# Tuning a minibinder against a bacterial DNA breaking-rejoining protein

The starting design is a 91-residue minibinder that lays a β-sheet against its target, a bacterial DNA breaking-rejoining protein, or possibly one domain of it.

Target sequence: MNALPLFTKKFLFLFLLWLPFLSYSQTGIEVKKVEFEEGKSSTVIEGKLKGNQTIDYVLQAKEGQVLEVKFTSSNSANYFNLMAPGEEYVAFYNSSMDENSYTGKLEKSGEQRIRVYLMRSAARRNETADFKIEVSIKP

Starting binder: GTLTLKKELEKDGKEEPLTVVIVNPYDPDDEDQPKIIKITAPGPRVVQVDDPEKAKKIIALIKEELAAAEGLSAKELQKKIVEKIKEILKQ

In silico complex, binder last:
Amino acid sequence: MNALPLFTKKFLFLFLLWLPFLSYSQTGIEVKKVEFEEGKSSTVIEGKLKGNQTIDYVLQAKEGQVLEVKFTSSNSANYFNLMAPGEEYVAFYNSSMDENSYTGKLEKSGEQRIRVYLMRSAARRNETADFKIEVSIKP
Amino acid sequence: GTLTLKKELEKDGKEEPLTVVIVNPYDPDDEDQPKIIKITAPGPRVVQVDDPEKAKKIIALIKEELAAAEGLSAKELQKKIVEKIKEILKQ
Repeated sequence: MNALPLFTKKFLFLFLLWLPFLSYSQTGIEVKKVEFEEGKSSTVIEGKLKGNQTIDYVLQAKEGQVLEVKFTSSNSANYFNLMAPGEEYVAFYNSSMDENSYTGKLEKSGEQRIRVYLMRSAARRNETADFKIEVSIKP
Repeated sequence: GTLTLKKELEKDGKEEPLTVVIVNPYDPDDEDQPKIIKITAPGPRVVQVDDPEKAKKIIALIKEELAAAEGLSAKELQKKIVEKIKEILKQ
């Protein structure tokens, strides 16, 4: 039992103030920009993941453009989500429920995200993945 | 395990399906099992839920909304469900 209730209240207050900040910082999602060479509409990205690491590959695109993504990996537990601009929790494609490729017309202009993960069990085992993403944006 | 729920909706003379697929990827080394929930109408919306108590609430919410749905398009019902899921995820 704490002998000083005032200190307990101060600790709880500081904990509550830091909890949203720590959660925000701990999302720790590495962000990398997808850039196309001038005159090109596609590129190839190579990356590596370990454990609970998450990487967002971000690209600007407009509603109506066709996004194509092809994903290959050294680890079968490696998958990706496609997220529309402004989404924090919701994806419009998840490769673990479908295929490691996507082709589709974008519904919203702005920053699209290819969020790359390991499945939870593989992440907890601290597994690694070497992956390749072929990305294209066409009218 | 996969659970699939379907609802046929009609609004303004147009029939549209809404499909919910709930995937529970089981790992023998992980007793907590995240739910991956895909709601298609016709474009998919996918939510990944790591908290098992929130997953139970979300699955119950989806069943209730599908059972009670009337007068909504599939897109409207999808939006309603997704917004309520986001509220649960914020808690």

On the binder's fourth strand, V46 pairs backbone to backbone with target A91, R45 forms a salt bridge with target E107, and Q48 hydrogen-bonds to target Y79. Binder V21, V23, I36 and K38 gather around target M97. A binder loop meets the target's R120, S121 and R124, while the second helix reaches the target's E87, Y89 and V90.

All structures and binding effects here are computed, and none has been tested by experiment. Each candidate is made from, and compared with, the baseline, the best design so far.

## 1. P34W

What does P34W do in the binder's loop? Predicted affinity rises, and this candidate becomes the baseline. Like proline, tryptophan rests against target R120, but its broad ring offers the arginine more surface. Binder V47 also gains contact with target V90, and binder Q48 settles against target Y79 and bonds to N81, so the benefit may come partly from better seating overall.

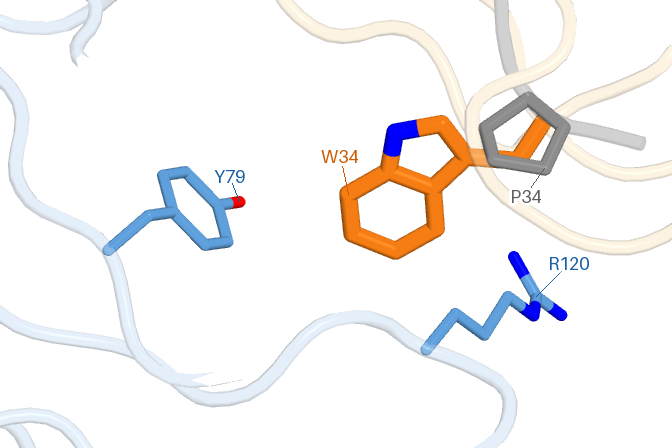
P34W near target Y79 and R120, with the old side chain gray, the new one orange and target residues blue. Dashes in these pictures mark polar contacts in a single prediction; some don't hold up in repeat predictions, and the text doesn't count them.

## 2. E8Y, E31P, Q33N and K35V

How do E8Y and K35V in the strands fare alongside E31P and Q33N in the loop? Predicted binding is greatly improved, and all four are carried forward. P31 lies against target R124, where glutamate had no steady contact. N33 makes a backbone hydrogen bond to target R120, which glutamine only grazed. Positions 8 and 35 make no lasting target contact before or after. Proline may stiffen the loop usefully, but no single change can take the credit.

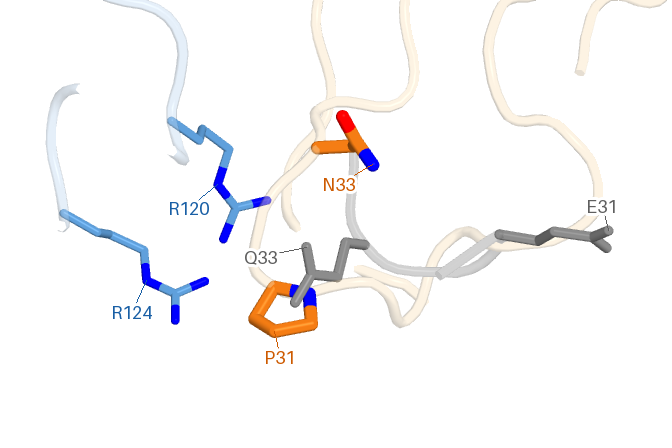
Q33N and E31P by target R120 and R124, with the old binder laid onto the new pose.

## 3. I36V, P44S, R45Q and V46I

What follows from I36V on the third strand with P44S, R45Q and V46I on the fourth? The candidate is a far poorer predicted binder and is dropped. Q45 still touches target V90 but, lacking a charge, loses the salt bridge to E107. I46 keeps the backbone pairing and adds contact with target A91 and Y93. V36 stays on target M97, and position 44 remains marginal. The lost bridge is a plausible cause, though not an isolated one.

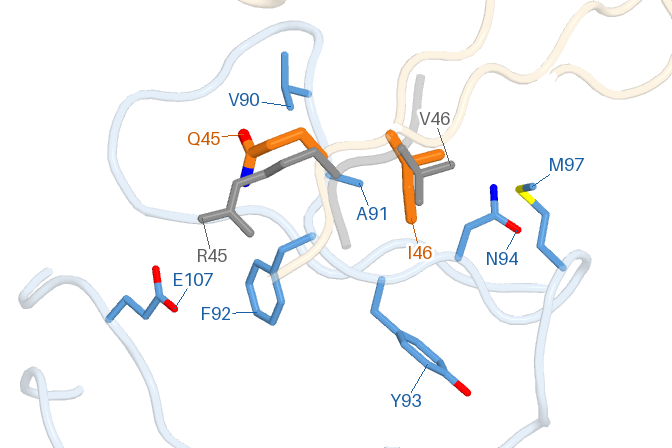
V46I and R45Q with target V90, A91, F92, Y93, N94, M97 and E107.

## 4. Q48E

Does Q48E, on the fourth strand, make a difference? Predicted binding is essentially unchanged, so the baseline keeps glutamine. Glutamate holds the hydrogen bonds to target Y79 and N94 and trades N81 for Y117. Elsewhere, target R120 gains a salt bridge with binder D50 and loses its bond to binder N33. This polar patch seems to accept either side chain, both having the same reach.

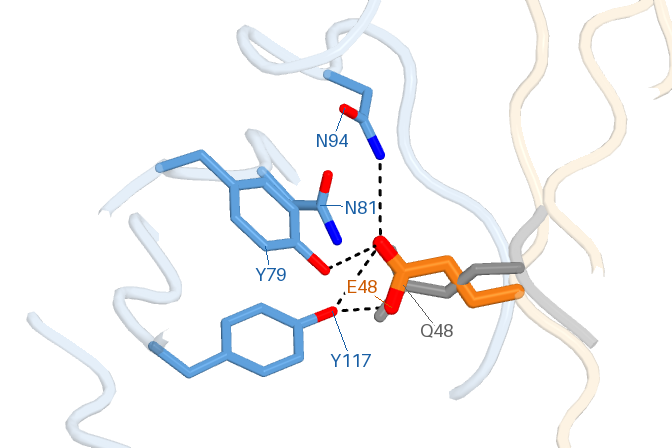
Q48E among target Y79, N81, N94 and Y117.

## 5. I36L, V82Q and L89T

And I36L on the third strand, with V82Q and L89T in the second helix? Predicted affinity falls sharply, and the baseline stands. The original residues cover target M97, V90 and Y89, respectively. The candidate cannot be placed reliably on the target, so its contacts are unknown. Making two hydrophobic helix positions polar could plausibly weaken the interface or the fold.

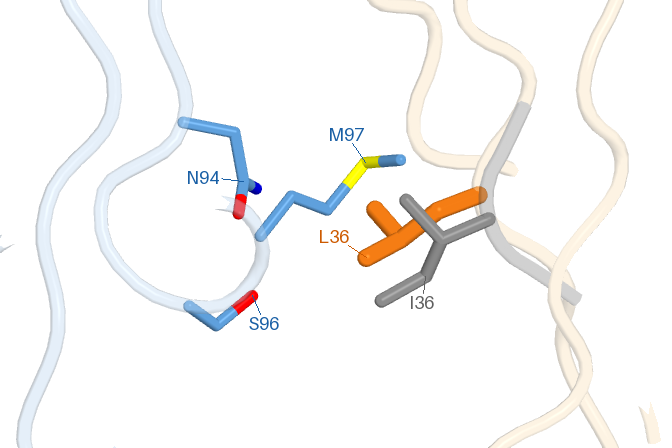
I36L near target N94, S96 and M97.

## 6. D32T, I36S and Q48N

What happens when D32T in the loop joins I36S and Q48N in the sheet? This candidate comes out far behind in the prediction and is discarded. T32 gives up aspartate's backbone bond to target S121 and salt bridge to R124. S36 still touches target M97, with much less nonpolar surface. The shorter N48 bonds to target Y79 and N94 but loses N81 and the packing against Y79. Any of these could contribute.

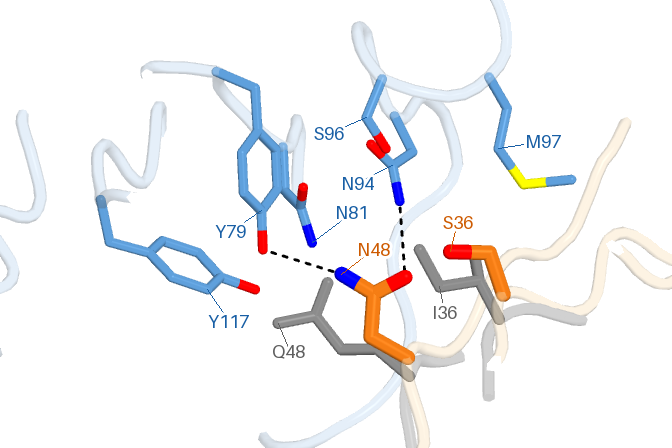
Q48N and I36S with target Y79, N81, N94, S96, M97 and Y117.

## 7. K90Y

How does K90Y play out at the end of the second helix? Predicted binding is reduced, and lysine stays. Both side chains lie against target Y89, so the contacts do not explain the drop. Putting one aromatic ring beside another does not guarantee a gain.

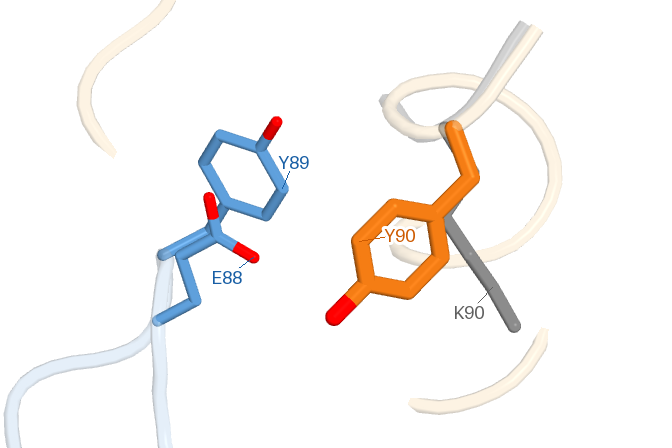
K90Y beside target E88 and Y89.

## 8. D32E

What about lengthening a loop side chain with D32E? The prediction puts it about level with the baseline, which keeps D32. Glutamate makes no steady target contact, giving up the hydrogen bond and packing with target S121 and the salt bridge to R124. Those interactions therefore seem dispensable, perhaps because water competes well for exposed polar groups.

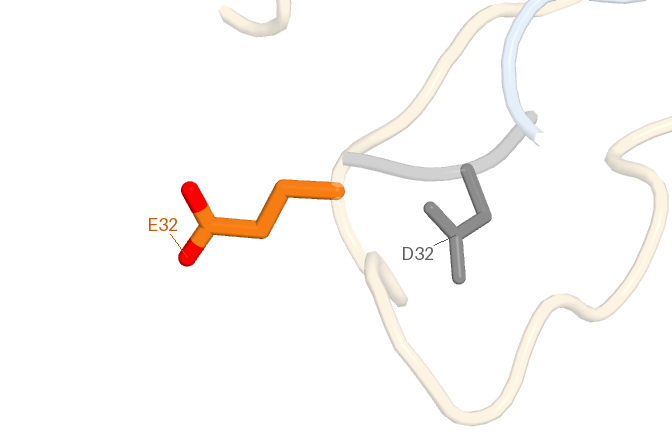
D32E, with the old binder laid onto the new pose and no target residue close enough to draw.

## 9. V21K, D32N, P44V and R45Y

Where do V21K, D32N, P44V and R45Y together leave the design? Predicted affinity falls steeply, and none is kept. K21 brings a charge to hydrophobic target M97. Y45 retains target V90 but loses the bridge to E107. V44 gains contact with target F92, and N32 exchanges aspartate's contacts for a backbone bond to target R120. Since D32E loses those contacts at no evident cost, positions 21 and 45 are likelier suspects.

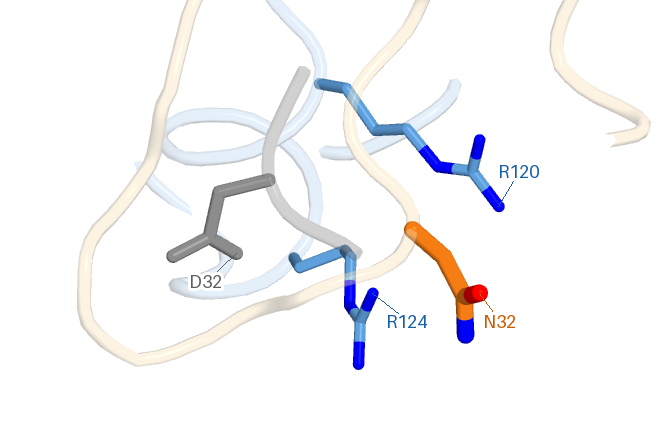
D32N near target R120 and R124, with the old binder laid onto the new pose.

## 10. V46L

What comes of V46L in the middle of the fourth strand? It gives a poorer predicted binder, so valine remains. The backbone pairing with target A91 survives, but the side chain now meets A91, F92 and Y93 instead of N94. Binder V21 loses target M97, and binder K38 loses the salt bridge it makes with target D98 in the baseline. The larger leucine may nudge the sheet out of position.

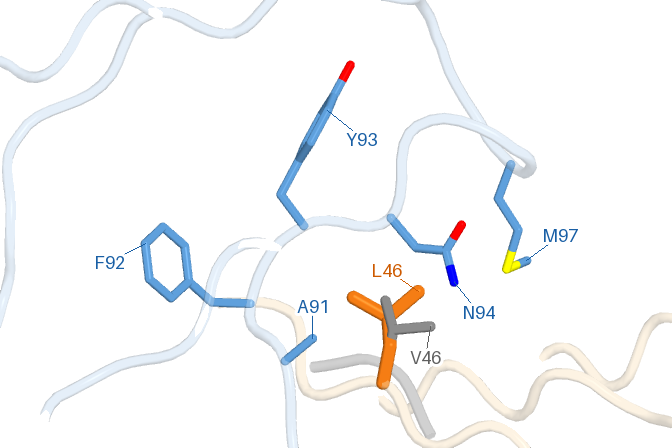
V46L with target A91, F92, Y93, N94 and M97.

## 11. P31K, K38Y, V46T and K90R

How does the combination of P31K, K38Y, V46T and K90R compare? Predicted binding is much reduced, and the baseline holds. K31 loses proline's contact with target R124, bringing a positive charge to an arginine-bearing region. Y38 keeps target M97 but cannot form the salt bridge to D98, and R90 only skims target Y89. T46 preserves valine's contacts, though it is more polar. The cost cannot be assigned to any one of them.

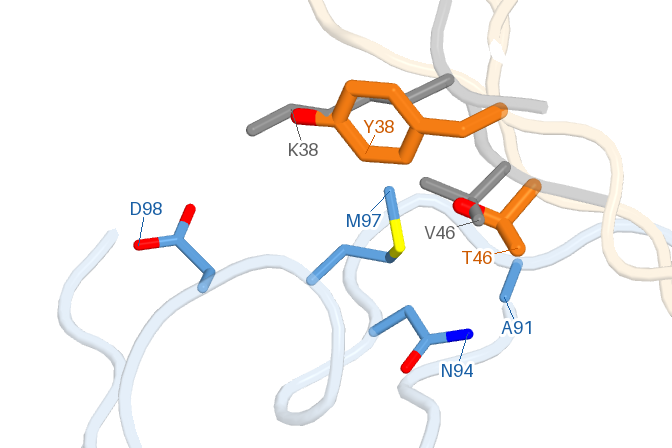
V46T and K38Y near target A91, N94, M97 and D98.

## 12. K86Q

What if K86Q removes a charge from the second helix? Predicted affinity hardly moves, and the baseline retains lysine. Glutamine still rests on target V90 but loses the salt bridge to E87, and binder N33 lets go of target R120. Neither interaction appears essential.

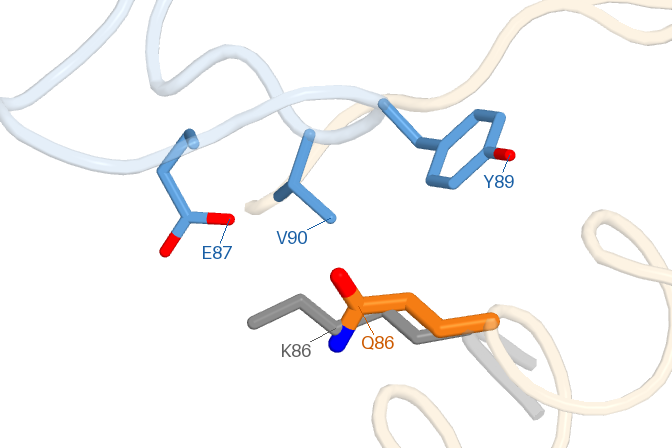
K86Q beside target E87, Y89 and V90.

## 13. D32A, Q48R and K86M

What is the effect of D32A, Q48R and K86M together? The candidate lands far behind in the prediction and is set aside. A32 loses its firm loop contacts and M86 its bridge to target E87, losses already tolerated separately. That points tentatively to R48, which keeps a bond to target Y79 but leaves N81 and N94 for Y117 and the L118 backbone. The salt bridges from binder K38 and R45 also vanish, suggesting that the long arginine disturbs the sheet's fit.

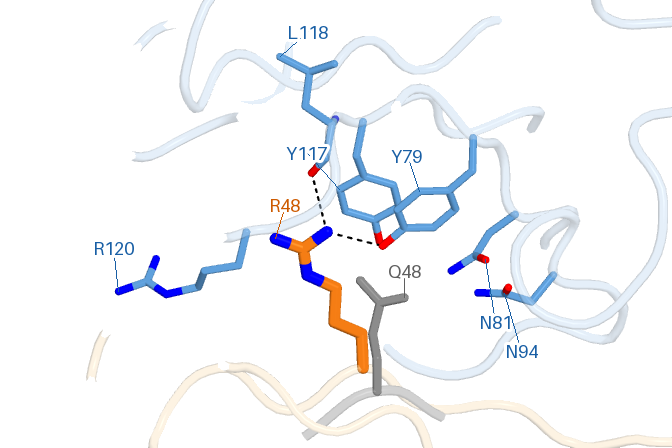
Q48R with target Y79, N81, N94, Y117, L118 and R120.

## 14. N33V, W34K and K38T

How do N33V and W34K in the loop fare with K38T on the third strand? The result is a much poorer predicted binder, and it is not kept. K34 still touches target R120 but sets one positive charge close to another, while V33 loses the backbone bond to that arginine. The short T38 scarcely reaches target M97 and loses the bridge to D98. Repulsion and lost sheet contacts could both contribute.

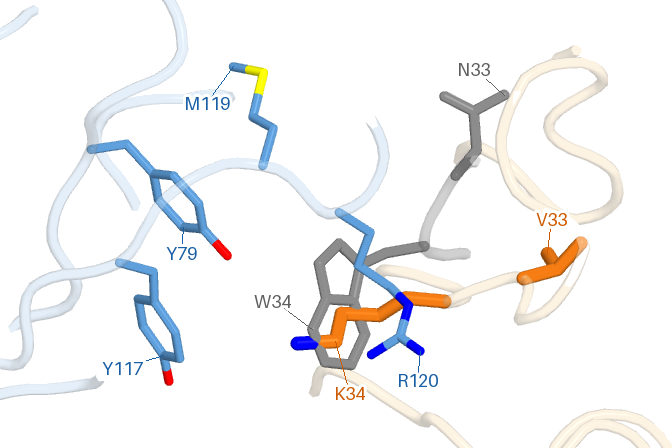
W34K and N33V near target Y79, Y117, M119 and R120.

## 15. R45P

What does R45P do to the fourth strand? Predicted affinity drops a long way, so arginine stays. Proline touches target V90 but loses the bridge to E107, as do the glutamine and tyrosine tried here. Binder V47 also loses target V90, and binder Q48 loses target N81. Proline suits strands poorly, so backbone distortion may add to the cost of the missing charge.

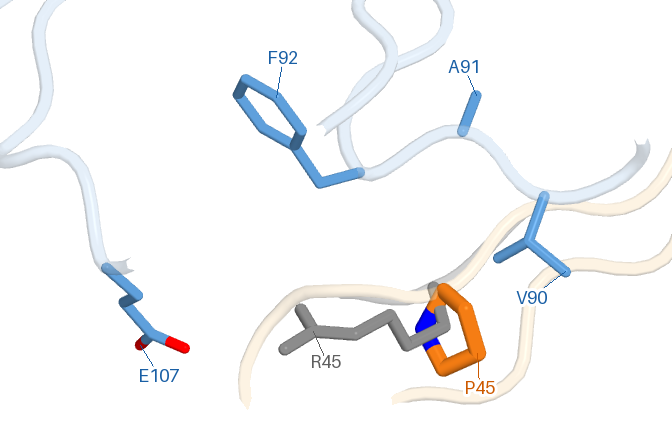
R45P with target V90, A91, F92 and E107.

## 16. W34E, P44A and L66I

And W34E in the loop, with P44A on the fourth strand and L66I in the first helix? This candidate comes out ahead in the prediction and becomes the baseline. E34 lies against target R120, as tryptophan does, and adds a hydrogen bond to its backbone. Its negative charge should also suit the arginine. A44, like proline, only brushes target A91 and F92, and position 66 has no steady target contact. E34 is the visible interface gain, but the other two may help the fold.

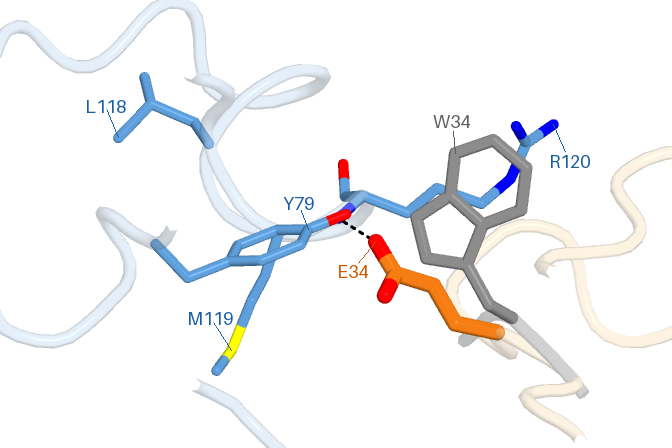
W34E near target Y79, L118, M119 and R120.

## 17. E34S, V47A and D50E

What do E34S, V47A and D50E bring as a group? Predicted affinity falls, and the baseline is retained. S34 loses the hydrogen bond and hardly reaches target R120, while A47 largely gives up target V90. E50 keeps aspartate's salt bridge to R120 and adds packing there. That apparently does not offset shrinking two contact residues, and binder V21, P31 and Q48 each lose a contact too.

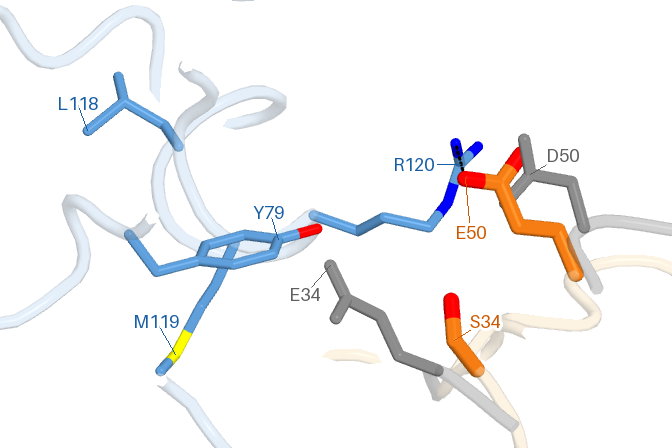
E34S and D50E near target Y79, L118, M119 and R120.

## What the predictions favor

The best design overall is candidate 16, a far better predicted binder than the start, with a confidently modeled interface. It carries E8Y, E31P, Q33N, P34E, K35V, P44A and L66I.

Final binder: GTLTLKKYLEKDGKEEPLTVVIVNPYDPDDPDNEVIIKITAPGARVVQVDDPEKAKKIIALIKEEIAAAEGLSAKELQKKIVEKIKEILKQ

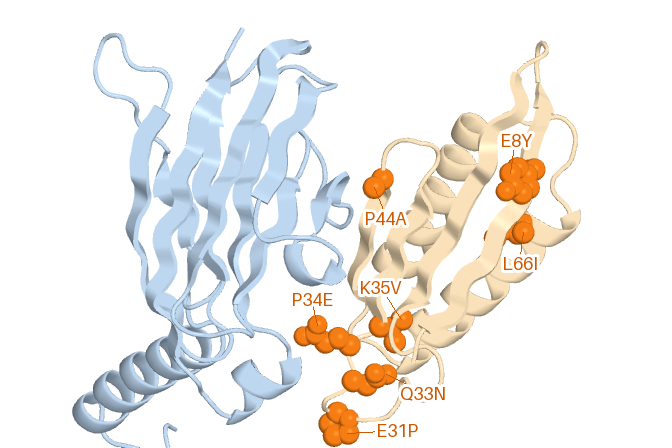
The final complex, with the target pale blue, the binder pale orange and side chains that differ from the start as orange spheres.

At the center, the predictions favor an intact fourth strand: a compact valine at binder 46 pairing with target A91, arginine at 45 reaching target E107, and valine at 47 against target V90. Target Y79 and N94 accept glutamine or glutamate at binder 48.

On the flanks, they favor hydrophobic binder residues at 21 and 36 around target M97, lysine at 38 for target D98, and V82 and L89 over target V90 and Y89, although this evidence comes mostly from combined changes. Target R120 appears to suit a side chain at binder 34 that lies along it, tryptophan or glutamate, and the best loop also sets P31 against target R124. The salt bridges from binder 32 and 86 look optional.

The predictions argue against proline at binder 45, leucine at 46 and tyrosine at 90. Less certainly, they discourage arginine at 48, positive charges facing target R120 and R124, and small or polar replacements at the hydrophobic contacts.